The starting design was a 125-residue nanobody set against bacterial translation initiation factor IF-1, which it met mainly through its CDR2 and CDR3 loops.

Target sequence: MVKEKNDAIELIGRVMKCLPNTKFLVEIRDTNKPEEKFTVECYLSGKMRVHYIKIIVGDVVTVEMSPYDLSKGRIIYRHNKNLEEVLKEREQGTQEQK

Starting nanobody: DVQLVESGGGLVQPGGSLRLSCAASGRTFSDYDMGWFRQAPGKAREFVVAINPRGITSDAVSLEGRFTISRDNAKNTVYLQINSLRPEDTAVYYCASQGNNKRVTFSWESRMAYWGQGTLVTVSS

In silico complex, binder last:
């Protein structure tokens, strides 16, 4: 059942720094401009906090962001694969527009 | 009306440092992404570095941290510190400010609606 309307976008990034108060700097690499870094401050989803998911520097994560506020994100998943593998798996789900 | 005016460009020697300034006016500047871009002769304009409203910075992968953005909200001014200058850094440098976009854009350039006229940096070899 869809519990909430979600305009959010999901992007793949790498954790670059752990910050106080369970925040993280995440470098987003799942874009059509790989030569540009896009770094965002992120917090963990409630589900990940309840399950005590540990995030460390270098982890590859999925970040949920509002299309209307690109200054913050919510980490919703920690991948067990390297960045290249995760990006390849997402390629058909993230299609460029003209 | 949003206006952006760059200053601080000039002729510098390789290995030197330079600080560019961008005076912004016409709105509350701290609520928006601000960025620096550059365009070398015969090349496309490229992203250099940006800062978001939370103070988080992003740079181009190829520039390896030689370019640092900062801002002073009290002066409505954004700065670009360029260190270890090389001849390939010769370009016109542009300050830019985010528009009021309702949709996500993934490139830094696509998010920018307001642009300064540019300031020329020449690094003599």
């Amino acid at each position: 059942m869809v519990k909430e309307k979600n305009d959010a976008i999901e992007l793949i990034g790498r954790v670059m720094k752990c910050l106080p108060n369970t925040k993280f700097l995440v470098e987003i690499r799942d874009t059509n401009k790989p030569e540009e870094k896009f770094t965002v401050e992120c917090y963990l989803s409630g589900k990940m906090r309840v399950h005590y998911i540990k995030i460390i520097v270098g982890d590859v994560v999925t970040v949920e962001m509002s299309p209307y506020d690109l200054s913050k994100g919510r980490i919703i998943y920690r991948h067990n694969k390297n960045l290249e593998e995760v990006l390849k798996e997402r390629e058909q789900g993230t299609q460029e527009q003209k | 009306d949003v206006q952006l005016v760059e200053s601080g460009g000039g002729l510098v020697q390789p290995g030197g440092s330079l600080r560019l300034s961008c005076a912004a006016s016409g709105r509350t500047f701290s609520d928006y992404d601000m960025g620096w871009f550059r365009q070398a002769p015969g090349k496309a304009r490229e992203f250099v570095v940006a800062i978001n409203p939370r103070g988080i910075t992003s740079d181009a992968v190829s520039l390896e941290g030689r370019f640092t953005i900062s801002r002073d909200n009290a002066k409505n001014t954004v700065y670009l510190q360029i260190n270890s200058l090389r001849p390939e850094d010769t370009a016109v440098y542009y300050c830019a400010s985010q528009g009021n976009n309702k949709r996500v854009t993934f490139s830094w350039e696509s998010r920018m609606a307001y642009w300064g006229q540019g300031t020329l940096v020449t690094v003599s070899s």

In CDR2, R54 formed a salt bridge with target E41, I56 rested on target L25 and T39, and S58 and D59 hydrogen-bonded to the target's backbone. Framework residues F47 and V61 lay along the target loop from E35 to K37. In CDR3, W108 and R111 met target F38, while V104 and F106 covered nearby, largely nonpolar surface.

All the structures and outcomes here are computational predictions, not measurements. Each candidate was made from the best design so far, called the parent.

## Candidate 1: R111M

R111M replaced the CDR3 arginine that lay against target F38. With this change, the binder was predicted to bind much less readily, and no reliable bound arrangement emerged. Methionine is also long and flexible, so the loss suggests that arginine's charged, hydrogen-bonding tip mattered.

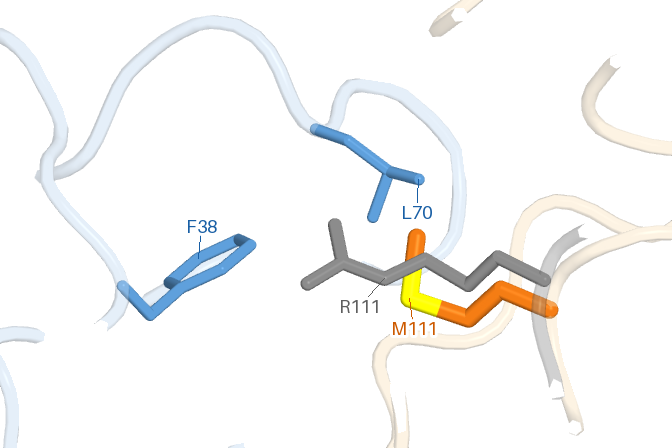
R111M near target F38 and L70, with the old side chain in gray, the new one in orange and target residues in blue. Each close-up shows one of several predicted models, with close polar atoms joined by dashes; the text counts only contacts that most of the models share.

## Candidate 2: N101G

N101G removed a CDR3 side chain that had no consistent contact with the target. With N101G, the modelled binder appeared to bind more tightly, and it became the parent.

Glycine made no lasting contact either. Elsewhere, binder N52 settled against target S71 and binder V104 left target L70. Glycine allows backbone angles that other residues resist, which may have helped the loop sit better.

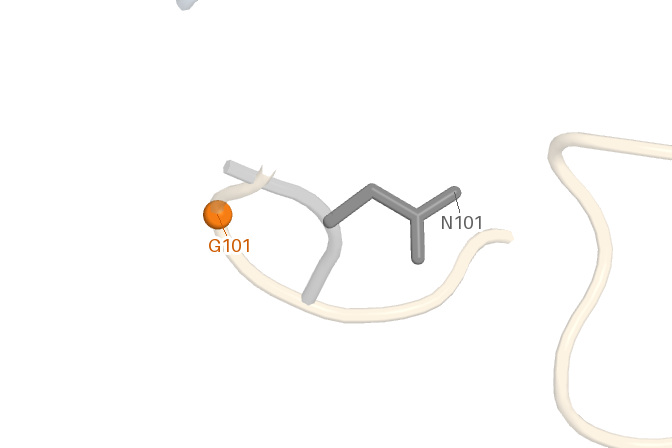
N101G, with no target residue close enough to be drawn.

## Candidate 3: R54E

R54E reversed the charge of the CDR2 residue that paired with target E41 and touched S71 and the like-charged K72. The variant was dropped, with weaker predicted binding.

Glutamate only grazed target S71, and the salt bridge was gone. Any relief from repulsion by K72 was apparently outweighed by losing that bridge and placing an acid near E41.

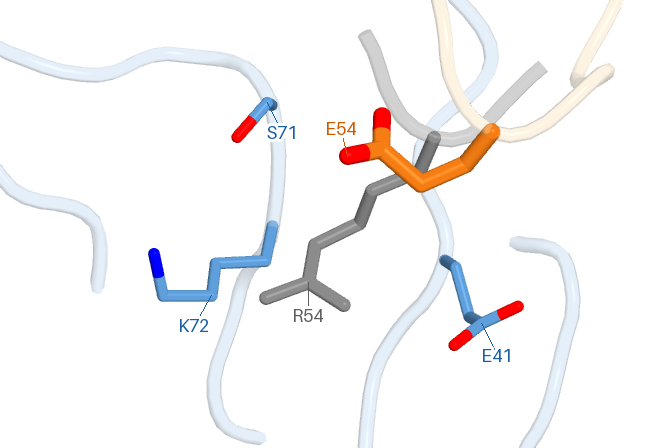
R54E beside target E41, S71 and K72.

## Candidate 4: I56F

I56F put an aromatic ring in CDR2 where isoleucine nestled against target L25, T39 and E41. The prediction was strongly unfavorable, and the binder could not be placed with confidence. This stretch of strand surface probably had room for a compact, branched side chain but not a broad ring.

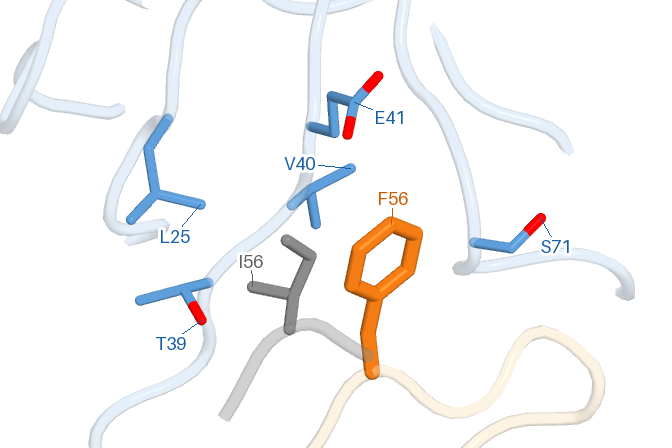
I56F among target L25, T39, V40, E41 and S71.

## Candidate 5: K102F

K102F replaced a CDR3 lysine that only brushed target P67. In silico, affinity declined relative to the parent. Phenylalanine made fuller contact with P67, so the contacts do not explain the decline. Losing a positive charge or exposing a greasy ring to water may have contributed.

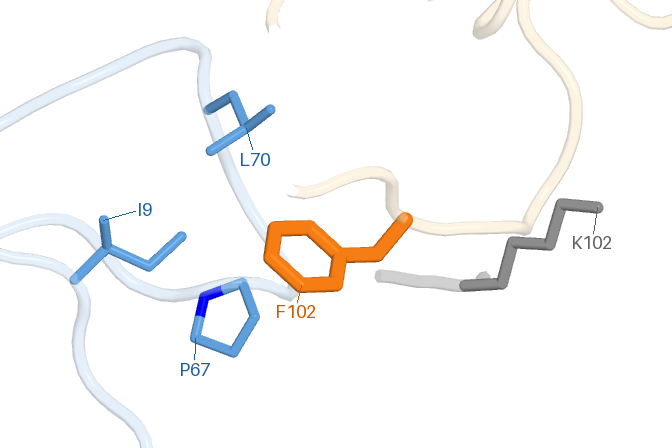
K102F near target I9, P67 and L70.

## Candidate 6: N52K+R54Y

N52K+R54Y changed two CDR2 residues that touched target S71, with R54 also contacting K72 and bridging to E41. The binder was now expected to bind far less readily. It had no dependable docked position, and this pair alone could not show which mutation was responsible.

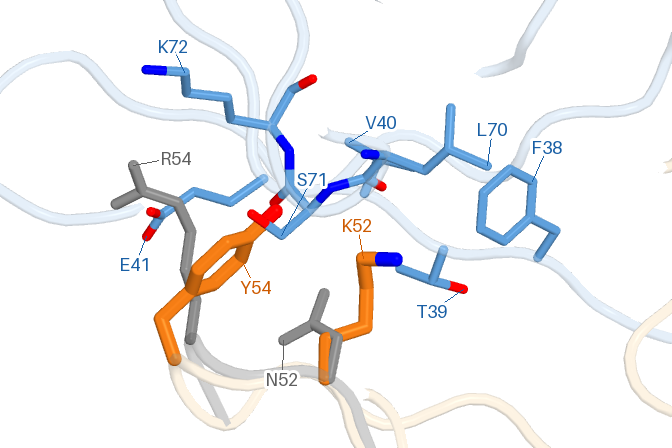
N52K+R54Y laid onto the parent's pose, near target residues including T39, E41, S71 and K72.

## Candidate 7: R54Y

R54Y alone replaced the arginine at target E41, S71 and K72, leaving binder N52 intact. With tyrosine there, the binder appeared to bind much less tightly in the prediction, again without a trustworthy pose.

R54Y was therefore enough to produce a loss like that of the pair. Tyrosine cannot form the salt bridge, and since it fared worse than glutamate, its rigid bulk probably added a problem of shape.

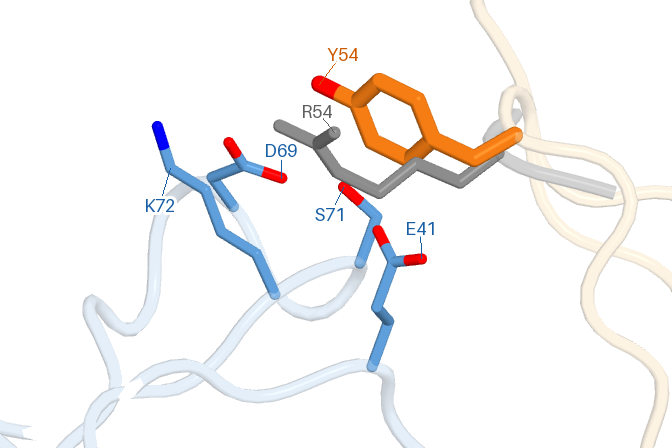
R54Y laid onto the parent's pose, beside target E41, D69, S71 and K72.

## Candidate 8: N52L

N52L swapped the CDR2 asparagine against target S71 for a nonpolar residue of roughly similar shape. This variant was discarded, as its computed binding was far worse. No convincing complex formed, but leucine plausibly made a poor neighbor for the serine's hydroxyl or slightly crowded the site.

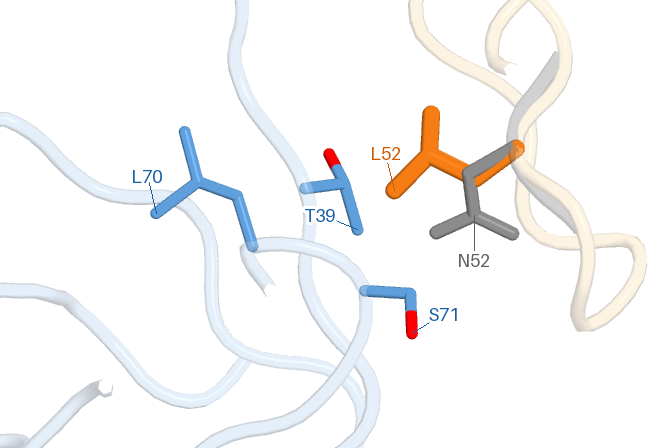
N52L laid onto the parent's pose, near target T39, L70 and S71.

## Candidate 9: N100P+R103H

N100P+R103H altered two CDR3 residues, neither in regular contact with the target. The predicted effect was favorable, and both mutations joined N101G in the parent.

The backbone of H103 hydrogen-bonded to that of target P67, while P100 had no lasting contact. Binder K102 gained a salt bridge with target D7 and closer packing against P67. Proline may have steadied a useful loop shape, but neither mutation was tried alone, so the credit belongs to the pair.

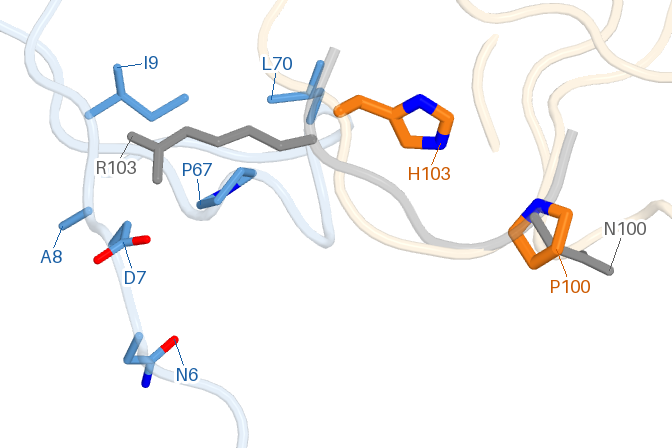
N100P+R103H near target residues including D7, I9, P67 and L70.

## Candidate 10: N52S

N52S shortened the CDR2 side chain touching target S71 while keeping it polar. The binder was now predicted to bind less readily.

Serine made no sustained contact, and binder R54 lost its packing against target S71 and K72. Taken with N52L, this suggests that the position needed both asparagine's reach and its polarity, perhaps partly to hold R54 in place.

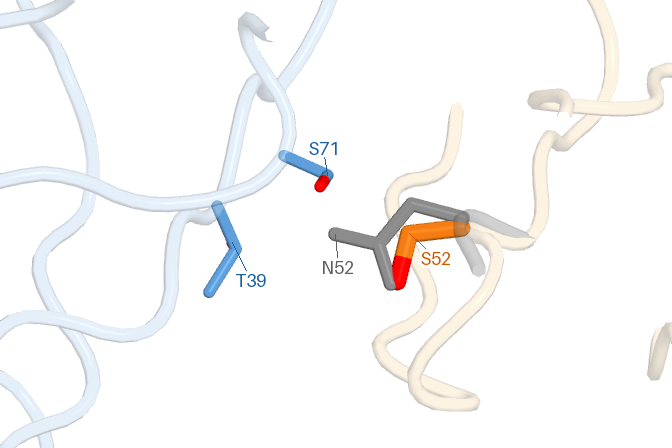
N52S beside target T39 and S71.

## Candidate 11: R54P+D59I

R54P+D59I removed CDR2 charges that formed salt bridges with target E41 and K37, respectively. With both mutations, the modelled binder appeared to hold on much less tightly.

P54 still touched target S71 and I59 kept the backbone hydrogen bond to K37, but the bridges vanished, as did CDR3 contacts with target T31 and K33. Lost charge pairing is a likely cause, though the share of each mutation is unknown.

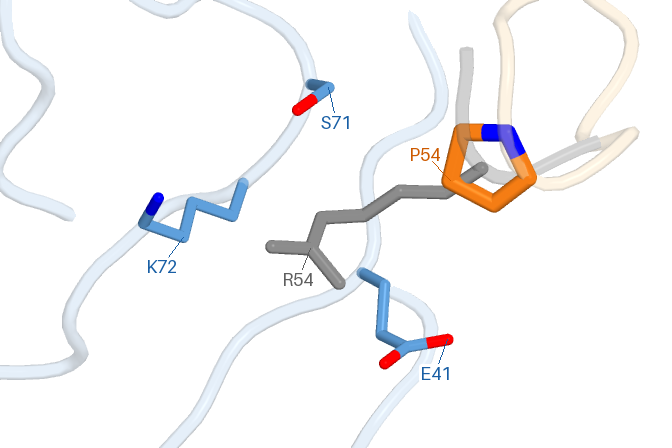
R54P beside target E41, S71 and K72.

## Candidate 12: K102G

K102G removed the CDR3 side chain that now paired with target D7 and lay against P67 and Y68. The variant was dropped, with much weaker predicted binding.

Glycine merely skimmed P67 and Y68, and binder N52 lost contact with target S71. In this parent, lysine's charge and long side chain both seemed to help anchor the loop.

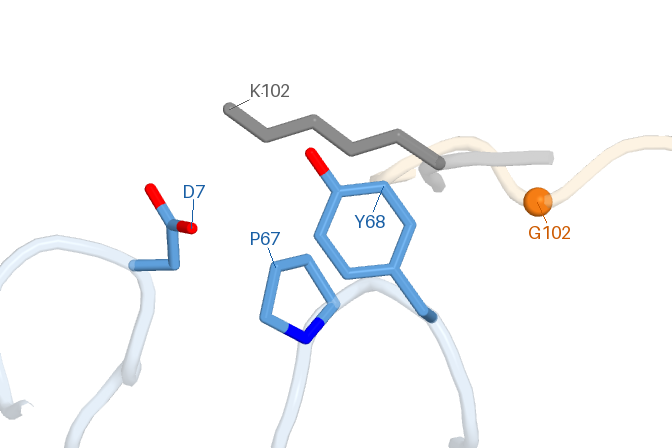
K102G near target D7, P67 and Y68.

## Candidate 13: V104P

V104P replaced a CDR3 valine in light contact with target P67. The computed effect was favorable, and the mutation was carried into the parent.

Proline itself only grazed target L70, and the larger changes were around it. Binder H103 gained contacts with target Y68 and L70, and binder T105 with target L11, while binder F106 left target L11, T31 and F38. Proline probably helped by reshaping the loop and repositioning its neighbors.

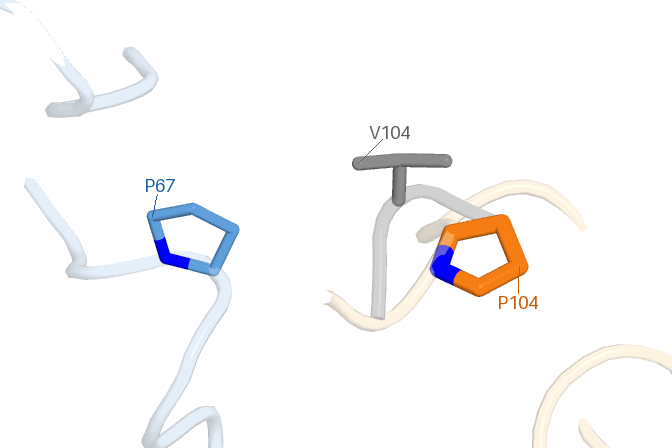
V104P beside target P67.

## Candidate 14: W108Y

W108Y shrank the CDR3 aromatic that lay against target E36 and F38 and hydrogen-bonded to the backbone of K37. In silico, affinity fell far below the parent's.

Tyrosine kept the E36 and F38 contacts but lost the bond to K37, and binder H103 slipped off target Y68 and L70. Tryptophan's ring NH likely supplied a hydrogen bond that tyrosine's hydroxyl was not positioned to replace.

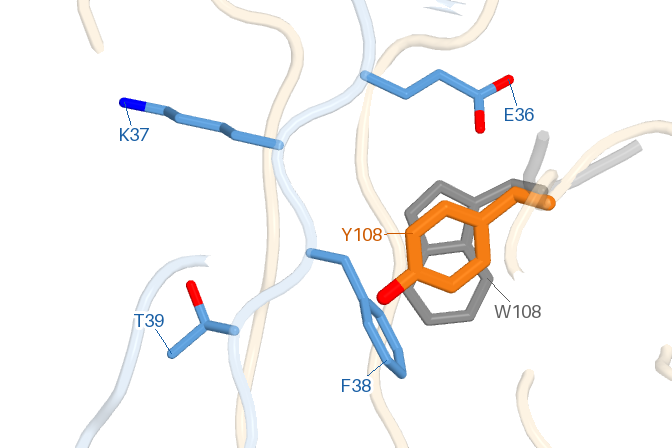
W108Y against target E36, K37, F38 and T39.

## Candidate 15: D33F

D33F placed a ring in CDR1, where aspartate had no persistent target contact. The resulting binder was predicted to bind less readily.

F33 reached target L70 and S71, but binder T105 lost its contact with L70 and binder S58 its packing against target K37. The ring may have displaced more useful packing than it supplied.

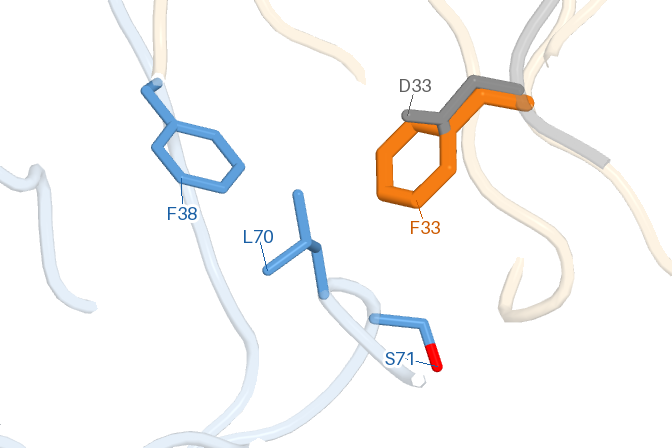
D33F near target F38, L70 and S71.

## Candidate 16: D33F+D59S

D33F+D59S combined that CDR1 mutation with a change to the CDR2 aspartate that held target K37 by a salt bridge and a backbone hydrogen bond. With the pair, the modelled binder appeared to bind less tightly than the parent.

F33 touched target F38, L70 and S71. S59 kept the backbone bond, and binder E64 took over the salt bridge to K37. That handover may explain why the outcome resembled D33F alone.

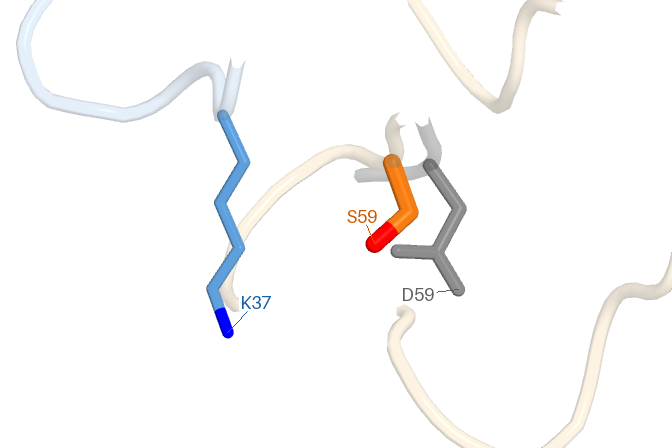
D59S beside target K37.

## Candidate 17: K102G

K102G returned in the parent carrying V104P, where the lysine still engaged target D7, P67 and Y68. The variant was set aside, with far worse computed binding.

Glycine formed a backbone hydrogen bond with P67, but the D7 bridge disappeared, and CDR2 lost some packing against target S71 and K37. The new bond seemingly could not cover those losses.

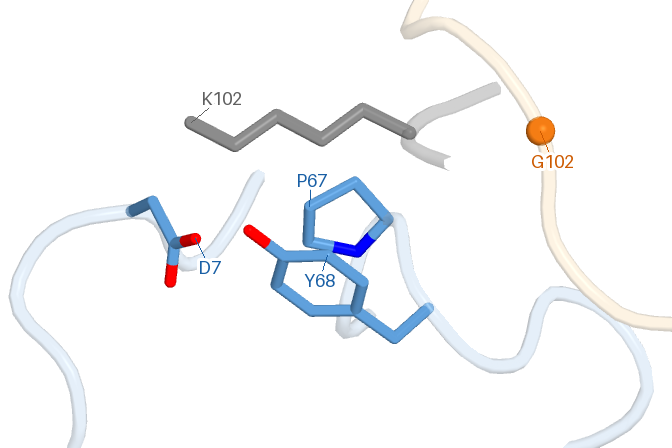
K102G with target D7, P67 and Y68.

## Candidate 18: D33F+F106H

D33F+F106H changed the noncontacting CDR1 aspartate along with a CDR3 phenylalanine that now rested on target N32. The prediction was unfavorable.

F33 again met target L70 and S71, while H106 hardly reached N32. The result resembled D33F alone, so histidine offered no evident rescue.

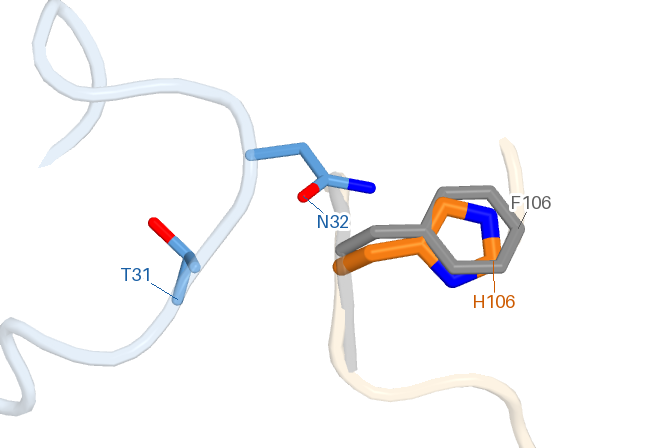
F106H beside target T31 and N32.

## Candidate 19: D33F+K102G

D33F+K102G added the CDR1 ring and removed the lysine contacting target D7, P67 and Y68. In silico, affinity was on par with the parent, which was retained.

F33 lay against target F38, L70 and S71. The backbone bond to target P67 passed from binder H103 to G102, and binder P100 gained one to target L70. Binder H103 and P104 also reached target I9 and L11, respectively. Each mutation had hurt alone, so glycine may have let CDR3 rearrange around the ring.

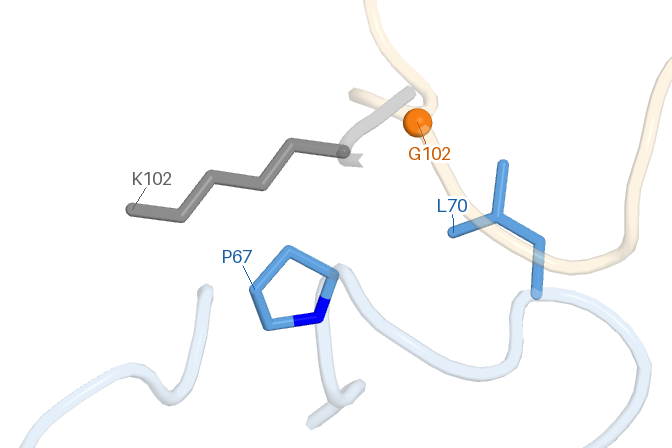
K102G near target P67 and L70, with the parent laid onto the new pose.

## The resulting design

The best design was candidate 13, carrying N100P+N101G+R103H+V104P. Its predicted binding was far better than the starting design's, and its interface was modelled with confidence.

Final nanobody: DVQLVESGGGLVQPGGSLRLSCAASGRTFSDYDMGWFRQAPGKAREFVVAINPRGITSDAVSLEGRFTISRDNAKNTVYLQINSLRPEDTAVYYCASQGPGKHPTFSWESRMAYWGQGTLVTVSS

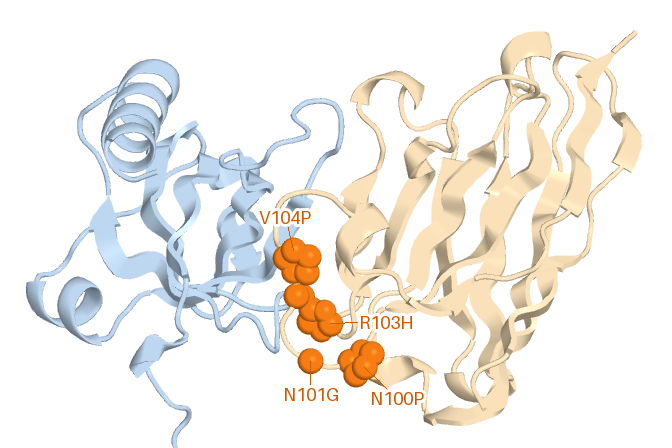
The whole final complex, with the target in pale blue, the binder in pale orange and side chains that differ from the start as orange spheres.

## What this target wants

The predictions favor keeping the binder's CDR2 chemistry: a polar N52 long enough to reach target S71, a positive R54 for target E41, and a compact, branched I56 on target L25 and T39. Binder S58, D59 and V61 add hydrogen bonds along the target's backbone, with D59's charge possibly replaceable.

In CDR3, they favor W108 for packing on target E36 and F38 while bonding to K37's backbone, arginine over methionine at 111, and K102 paired with target D7. Every gain came from binder positions 100 to 104, where prolines and a glycine, together with H103, seemed to shape the loop against target P67, Y68 and L70.

They disfavor rings at binder positions 54, 56 and 102, leucine or serine at 52, an acid at 54 and tyrosine at 108. D33F and K102G are best avoided separately, and even together they only matched the parent's predicted binding.